Designing a minibinder for troponin C

This site on troponin C, isoform 3, poses a mixed chemical problem: oily leucine, isoleucine, methionine and phenylalanine side chains lie among aspartates and glutamates, whose charges are costly to remove from water. The binder facing them has 65 residues in three helices. Every structure here comes from a model, and every outcome is computed from it rather than measured.

Target sequence: MSSVDEDLTPEQIAVLQKAFNSFDHQKTGSIPTEMVADILRLMGQPFDKKILEELIEEVDEDKSGRLEFGEFVQLAAKFIVEEDAEAMQKELREAFRLYDKQGNGFIPTTCLKEILKELDDQLTEQELDIMIEEIDSDGSGTVDFDEFMEMMTGE

Starting binder: SPRRKRLFRRVIEKAIPIFERGDERVRIMARYLRRQYRRILRNGDDEEALLMLLLFVIIYYAYTQ

Predicted complex (target, then binder):
């Protein structure tokens, strides 16, 4: 595992710092553990209360009842990263179901080619052909979403 | 193939900023995509991993249109 901050951008860390500072009124360098839920709510970050309490107990080993900024970041990051992954799975399944409603269960490679052109209009036809050949390595003209989802979630 | 990996990376890198300009839901996906992209690059820039992330990018782009 790389460093703890690899899961968050510097901008996200800055947002967490601002939130932490707003609750550290006396500038002691720590906040009461009970404030974590309020901070997450203020940031619009959903969480399960029981899971949060369990993680707080794990982080606050000496049961001081307070968290320093580093501990707060580690805790908040778990909810941000986990929620992003859950949102991704949900959205991707929904997106695939919309294509499946059209009765093919797969995405046609001609559709993929059009999307690639929209994403990068500087792609040449040769470059597009190379990408489509790799995407459709079995020559079926479609992409199997179930296999794709297994690879993305199996990480 | 180095050529395929370069193409996959180029499209992923162009797509992520597009998602970052979206609404809150789309921006959450953009953060996830950027996180996964960085992990792939750190873990040896595997061609299959890049292809899978590219497919996610393509599918999600179509969904947000």
């Amino acid at each position: 595992m790389s460093s703890v901050d690899e899961d968050l951008t510097p901008e996200q860390i800055a947002v967490l710092q601002k939130a932490f500072n707003s609750f550290d009124h006396q500038k002691t360098g720590s906040i009461p553990t009970e404030m974590v839920a309020d901070i997450l709510r203020l940031m619009g970050q959903p969480f399960d209360k029981k899971i949060l309490e369990e993680l707080i107990e794990e982080v606050d080993e000496d049961k001081s009842g307070r968290l320093e900024f580093g501990e707060f970041v580690q805790l908040a990051a778990k909810f941000i990263v986990e929620e992003d992954a859950e949102a991704m799975q949900k959205e991707l399944r929904e997106a695939f179901r919309l294509y499946d409603k059209q009765g093919n269960g797969f995405i046609p490679t001609t559709c993929l080619k059009e999307i690639l052109k929209e994403l990068d209009d500087q792609l040449t036809e040769q470059e597009l052909d190379i990408m489509i050949e790799e995407i459709d390595s079995d020559g079926s003209g479609t992409v199997d979403f179930d296999e794709f989802m297994e690879m993305m979630t199996g990480e | 193939s180095p050529r395929r990996k370069r193409l996959f990376r180029r499209v992923i890198e162009k797509a992520i900023p597009i998602f970052e300009r979206g609404d809150e839901r789309v921006r959450i996906m953009a953060r996830y995509l950027r996180r996964q992209y960085r992990r792939i690059l750190r873990n040896g820039d595997d061609e299959e991993a890049l292809l899978m992330l590219l497919l996610f990018v393509i599918i999600y782009y179509a969904y947000t249109q």

Each mutant carries one substitution in the binder and is compared with the reference, the best design so far, which is initially the starting binder.

1. Q: What happens with asparagine in place of Arg42, on helix 2? A: The substitution is predicted to be neutral, and the reference stays. Neither side chain keeps a lasting contact with the target, which probably explains why the lost charge matters little.

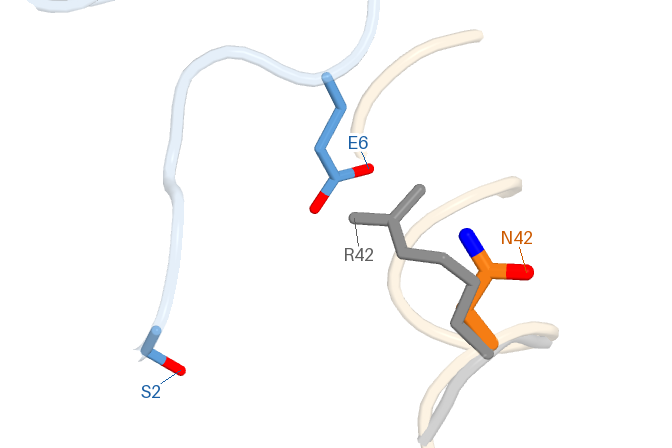
Asparagine (orange) in place of binder Arg42 (gray), with target Ser2 and Glu6 (blue). Dashes in these pictures mark polar contacts in a single prediction; the text goes by what most predictions agree on, which may be fewer bonds.

2. Q: How does glutamate in place of Arg3, on helix 1, fare? A: It ranks about level and is not kept. The arginine only grazes target Glu127, and the glutamate only grazes target Ile130. Although the binder shifts, this position seems too peripheral for its charge to count.

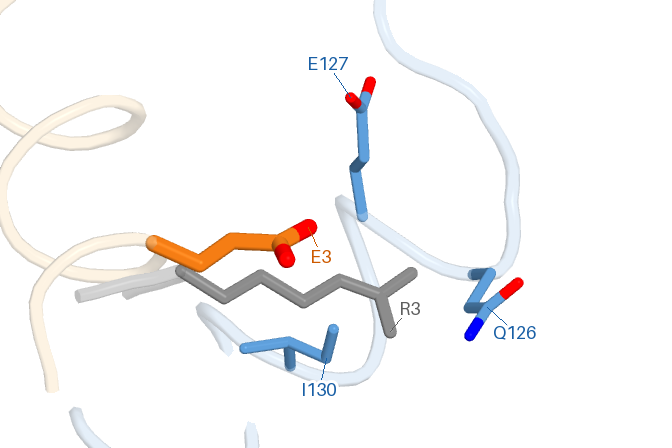
Glutamate in place of binder Arg3, with target Gln126, Glu127 and Ile130.

3. Q: What about arginine in place of Glu47, on helix 3? A: This mutant scores below the reference and is dropped. The glutamate sits near the like charge of target Glu134, so a reversal looks attractive. With arginine, however, the binder cannot be placed reliably, leaving no contacts to explain the result.

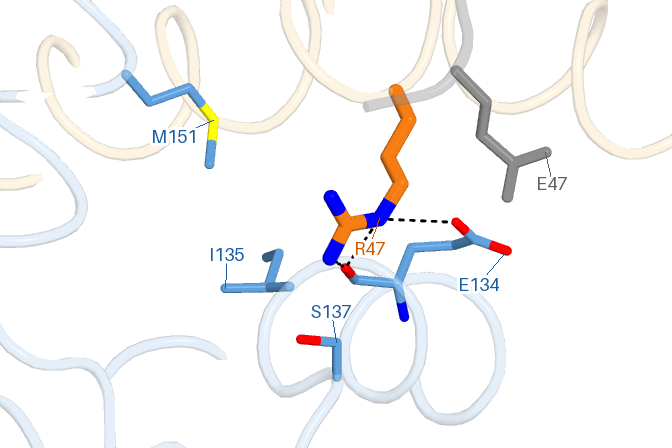
Arginine in place of binder Glu47, with target Glu134, Ile135, Ser137 and Met151.

4. Q: What does glutamate in place of Phe56, on helix 3, do? A: The mutant ranks higher and becomes the reference. The phenylalanine rests against target Phe148 and Met152; the glutamate touches both and adds target Leu92. The binder resettles, bringing its Leu33 and Tyr60 onto target Met88 and its Ile59 onto target Phe96, while its Leu54 leaves target Met131. A carboxylate is an unlikely partner for oily residues, so the gain may come from the new seating.

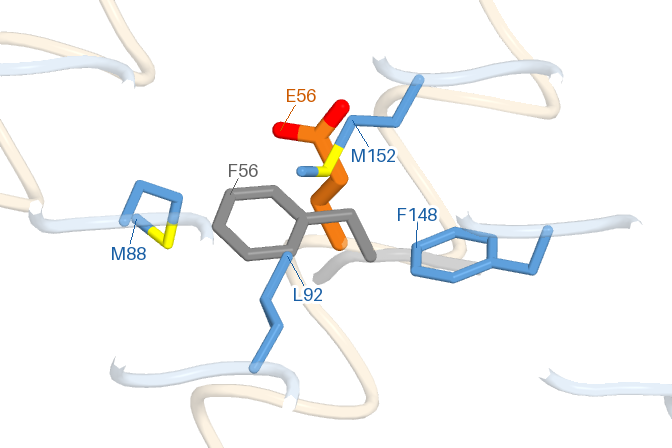
Glutamate in place of binder Phe56, with target Met88, Leu92, Phe148 and Met152.

5. Q: How does arginine in place of Ile28, on helix 2, compare? A: It is expected to give a stronger binder and joins Glu56 in the reference. The isoleucine merely brushes target Asp84, whereas arginine forms salt bridges with target Glu83 and Asp84 and a hydrogen bond to the Glu83 backbone. Matching this acidic patch apparently outweighs the losses, which include the bridge from binder Arg31 to the same aspartate.

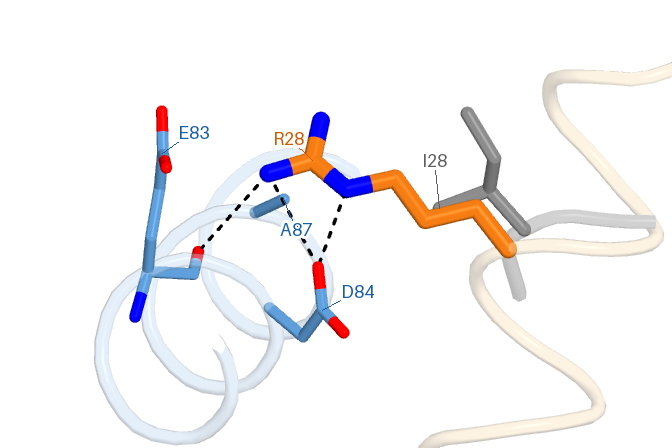
Arginine in place of binder Ile28, with target Glu83, Asp84 and Ala87.

6. Q: What follows from serine in place of Met52, on helix 3? A: The substitution is predicted to be deleterious, so methionine stays. It lies against target Phe148, Met151 and Met152, while serine scarcely reaches the two methionines and misses the ring. A short polar side chain probably leaves this oily patch poorly covered.

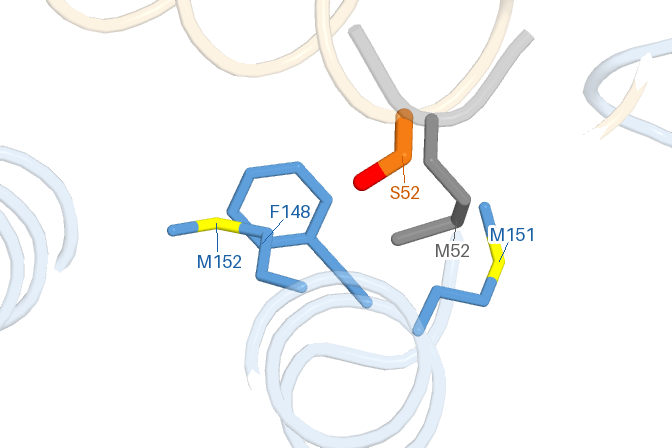
Serine in place of binder Met52, with target Phe148, Met151 and Met152.

7. Q: How does glutamate in place of Arg3 fare in the current reference? A: It again scores about the same and is set aside. The arginine now leans on target Ile130, which glutamate hardly touches, but that contact seems to be worth little.

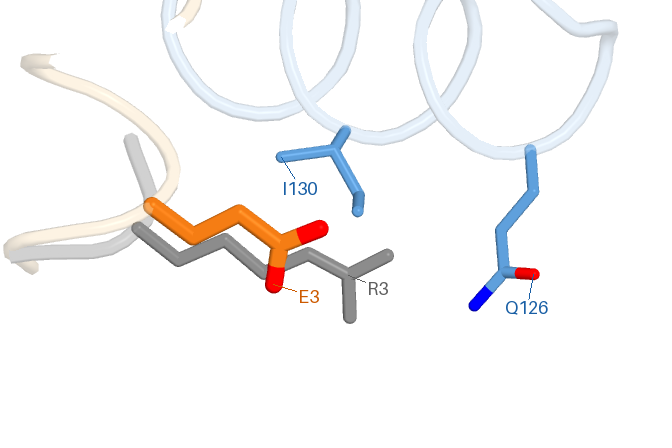
Glutamate in place of binder Arg3, with target Gln126 and Ile130.

8. Q: What happens with phenylalanine in place of Leu55, on helix 3? A: The mutant ranks lower and is discarded. Leucine fits against target Ile135 and Phe148. The ring keeps Phe148 but trades Ile135 for target Ile107, Leu112 and Val143, while binder Val11 and Ala15 lose target Leu116 and Leu119, respectively. Its rigid bulk may disturb how helix 1 sits.

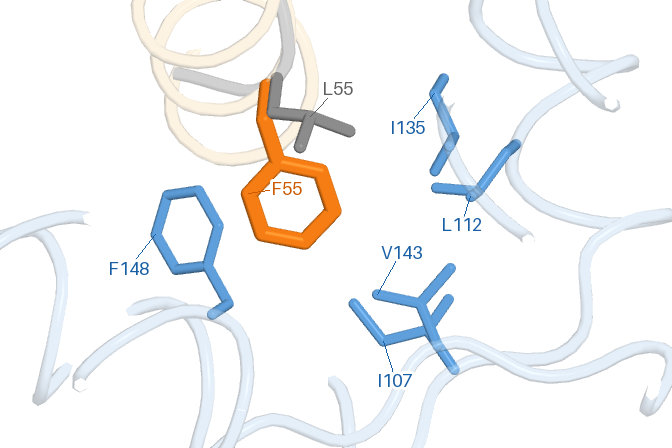
Phenylalanine in place of binder Leu55, with target Ile107, Leu112, Ile135, Val143 and Phe148.

9. Q: And valine in place of Leu55? A: The predicted effect is neutral, and leucine remains. Valine still meets target Ile135 and Phe148, suggesting that a smaller aliphatic side chain suffices.

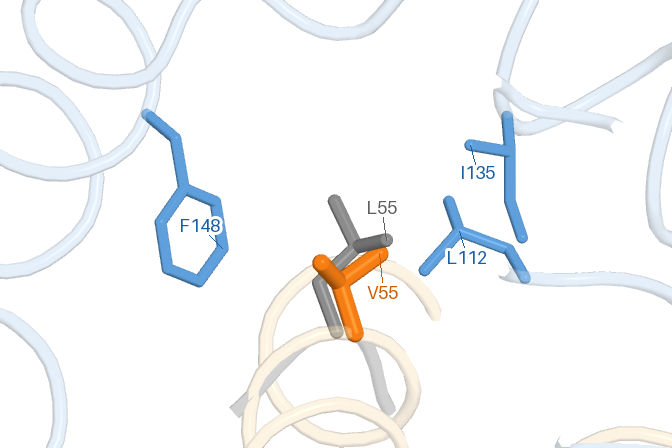
Valine in place of binder Leu55, with target Leu112, Ile135 and Phe148.

10. Q: What about methionine in place of Leu55? A: It ranks alongside the reference, which stands. Methionine retains target Ile135 and Phe148 and adds target Leu112 and Val143, while binder Glu56 loses Phe148. The flexible chain presumably adapts to the pocket, though its extra reach brings no evident gain.

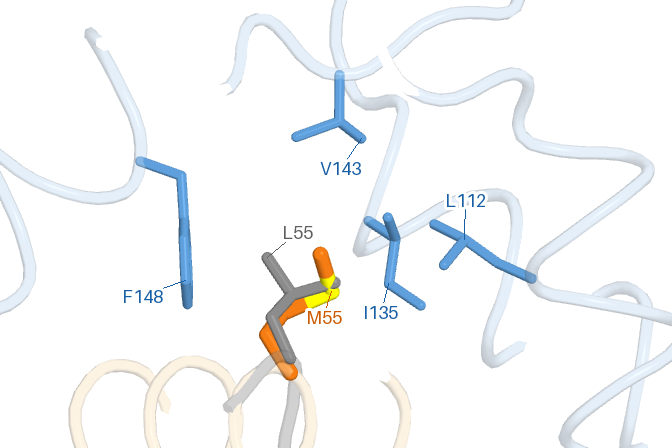
Methionine in place of binder Leu55, with target Leu112, Ile135, Val143 and Phe148.

11. Q: What does glutamate in place of Tyr32, on helix 2, do? A: The mutant is expected to be a weaker binder and is not kept. Both side chains touch target Asp84, Ala85 and Met88, so the difference probably lies in their chemistry. Glutamate offers the methionine less nonpolar surface and puts a negative charge near the aspartate.

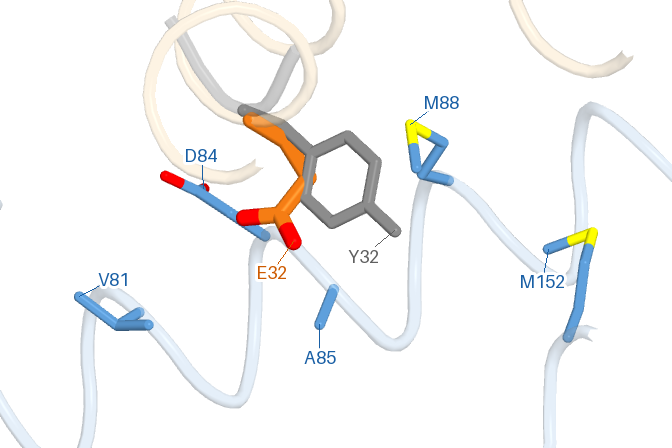
Glutamate in place of binder Tyr32, with target Asp84, Ala85 and Met88.

12. Q: How does isoleucine in place of Ala15, on helix 1, compare? A: The ranking is essentially unchanged, so alanine stays. Either residue contacts target Leu119. The larger one finds no new partner, and contacts gained and lost along binder helix 2 appear to cancel.

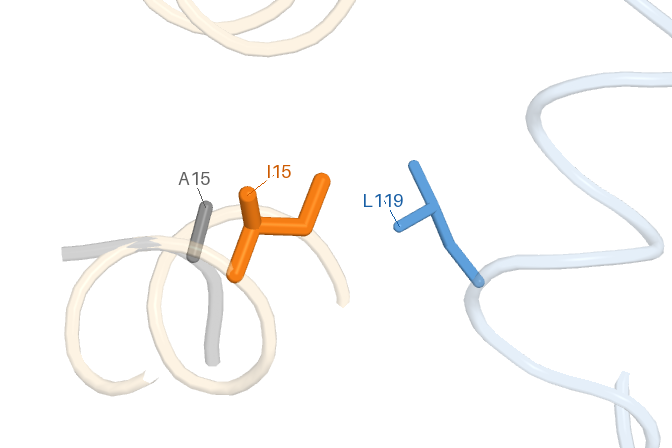
Isoleucine in place of binder Ala15, with target Leu119.

13. Q: What follows from leucine in place of Ile58, on helix 3? A: It scores on a par with the reference and is not adopted. Both isomers nestle against target Leu112, Ile115 and Leu116, which seem to accept either branching pattern.

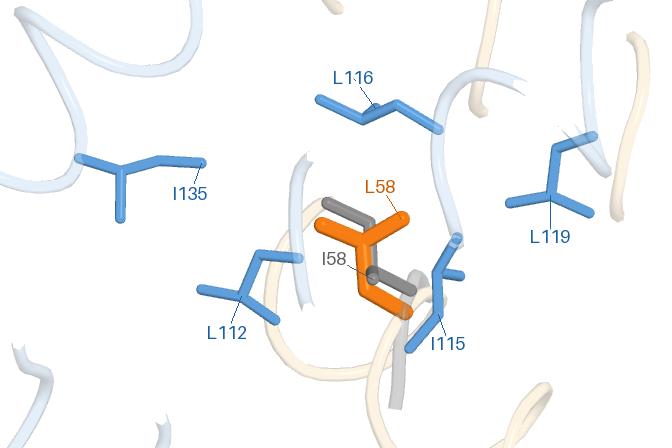
Leucine in place of binder Ile58, with target Leu112, Ile115 and Leu116.

14. Q: What happens with tyrosine in place of Leu55? A: This mutant scores far below the reference and is dropped. Tyrosine keeps leucine's contacts with target Ile135 and Phe148, adds target Met151 and hydrogen-bonds to the Ile135 backbone. Yet binder Arg28 loses its bridges to target Glu83 and Asp84, and binder Val11 leaves target Leu116. As with phenylalanine, the ring may unseat other parts of the binder, and burying a hydroxyl could add to the cost.

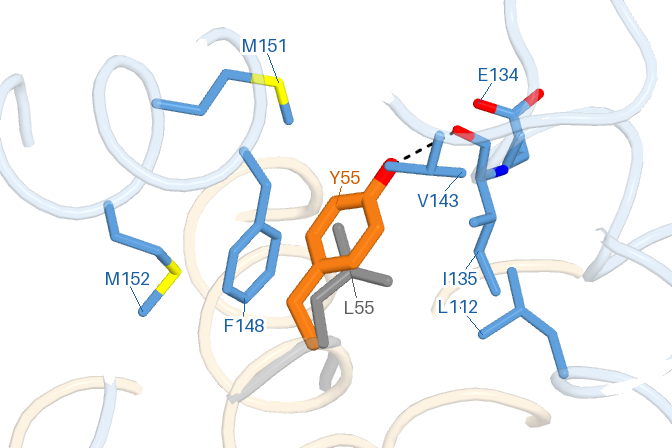
Tyrosine in place of binder Leu55, with target Ile135, Phe148 and Met151.

15. Q: How does leucine in place of Arg4, on helix 1, fare? A: It is predicted to be neutral, leaving the reference as it is. Leucine preserves the packing against target Ile130 and Glu134 and adds target Met131, but gives up the salt bridge to Glu134. Binder Val11 and Leu54 also lose Met131, so the exchange looks roughly even.

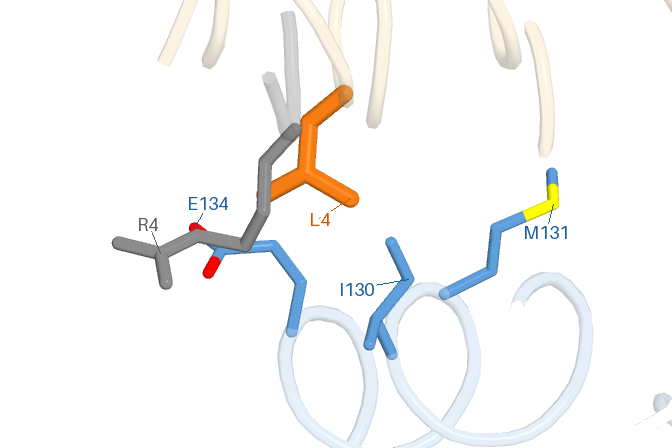
Leucine in place of binder Arg4, with target Ile130, Met131 and Glu134.

16. Q: What about phenylalanine in place of Leu33, on helix 2? A: The mutant scores above the reference and replaces it. Leucine touches target Met88, whereas the ring settles on target Leu92. Binder Arg28 picks up Met88, binder Met29 reaches Leu92, and binder Arg38 bridges to target Asp7, while a few contacts lapse, including the Arg28 bridge to target Glu83. The same surrounding changes accompany the neutral isoleucine at position 15, so the ring's own packing is the likelier source of the gain.

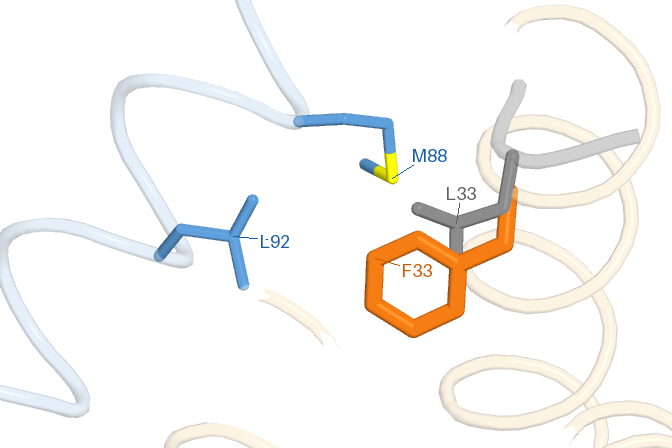
Phenylalanine in place of binder Leu33, with target Met88 and Leu92.

17. Q: What does valine in place of Arg10, on helix 1, do? A: It ranks about the same and is not carried forward. Arginine forms salt bridges with target Asp120 and Glu127; valine only skims Asp120. Such bridges may be worth little when water competes for them, or a new contact between binder Val11 and target Leu123 may compensate.

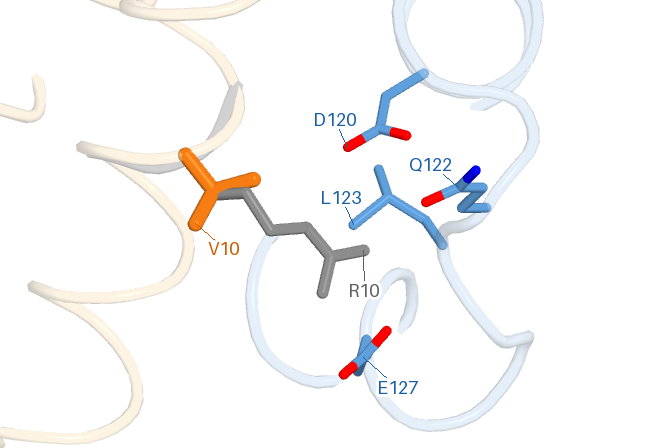
Valine in place of binder Arg10, with target Asp120, Gln122, Leu123 and Glu127.

The best design overall is mutant 16, which combines Arg28, Phe33 and Glu56. It ranks far higher than the start, and its interface is predicted with confidence.

Final binder: SPRRKRLFRRVIEKAIPIFERGDERVRRMARYFRRQYRRILRNGDDEEALLMLLLEVIIYYAYTQ

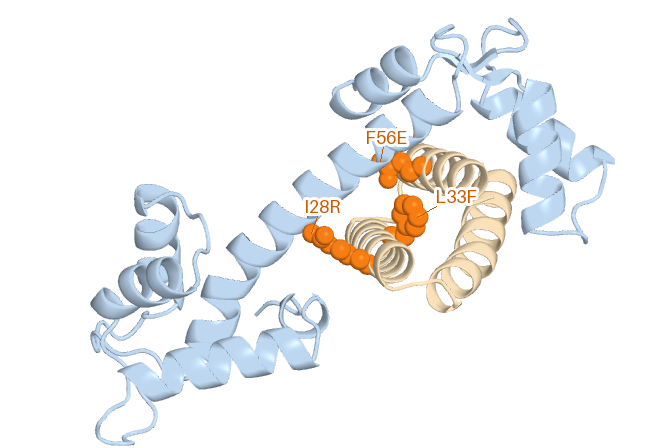
The final complex, with the target pale blue, the binder pale orange and the side chains that differ from the start as orange spheres.

What the predictions favor is a largely nonpolar face on binder helix 3. Position 52 prefers methionine to serine against target Phe148 and Met152. Position 55, against target Ile135 and Phe148, takes leucine, valine or methionine, and position 58 takes isoleucine or leucine. Position 56 is the exception, where glutamate outranks phenylalanine, perhaps by letting the binder reseat.

On helix 2, they favor arginine at 28 beside target Asp84, tyrosine at 32 over target Met88, and phenylalanine at 33 against target Leu92. Helix 1 covers target Met131 with its Leu7, Phe8 and Val11, which are untested, and tolerates the substitutions tried at 3, 4, 10 and 15.

The predictions argue against serine at binder position 52, glutamate at 32, arginine at 47, and phenylalanine or especially tyrosine at 55, where added local contacts come with losses elsewhere in the interface.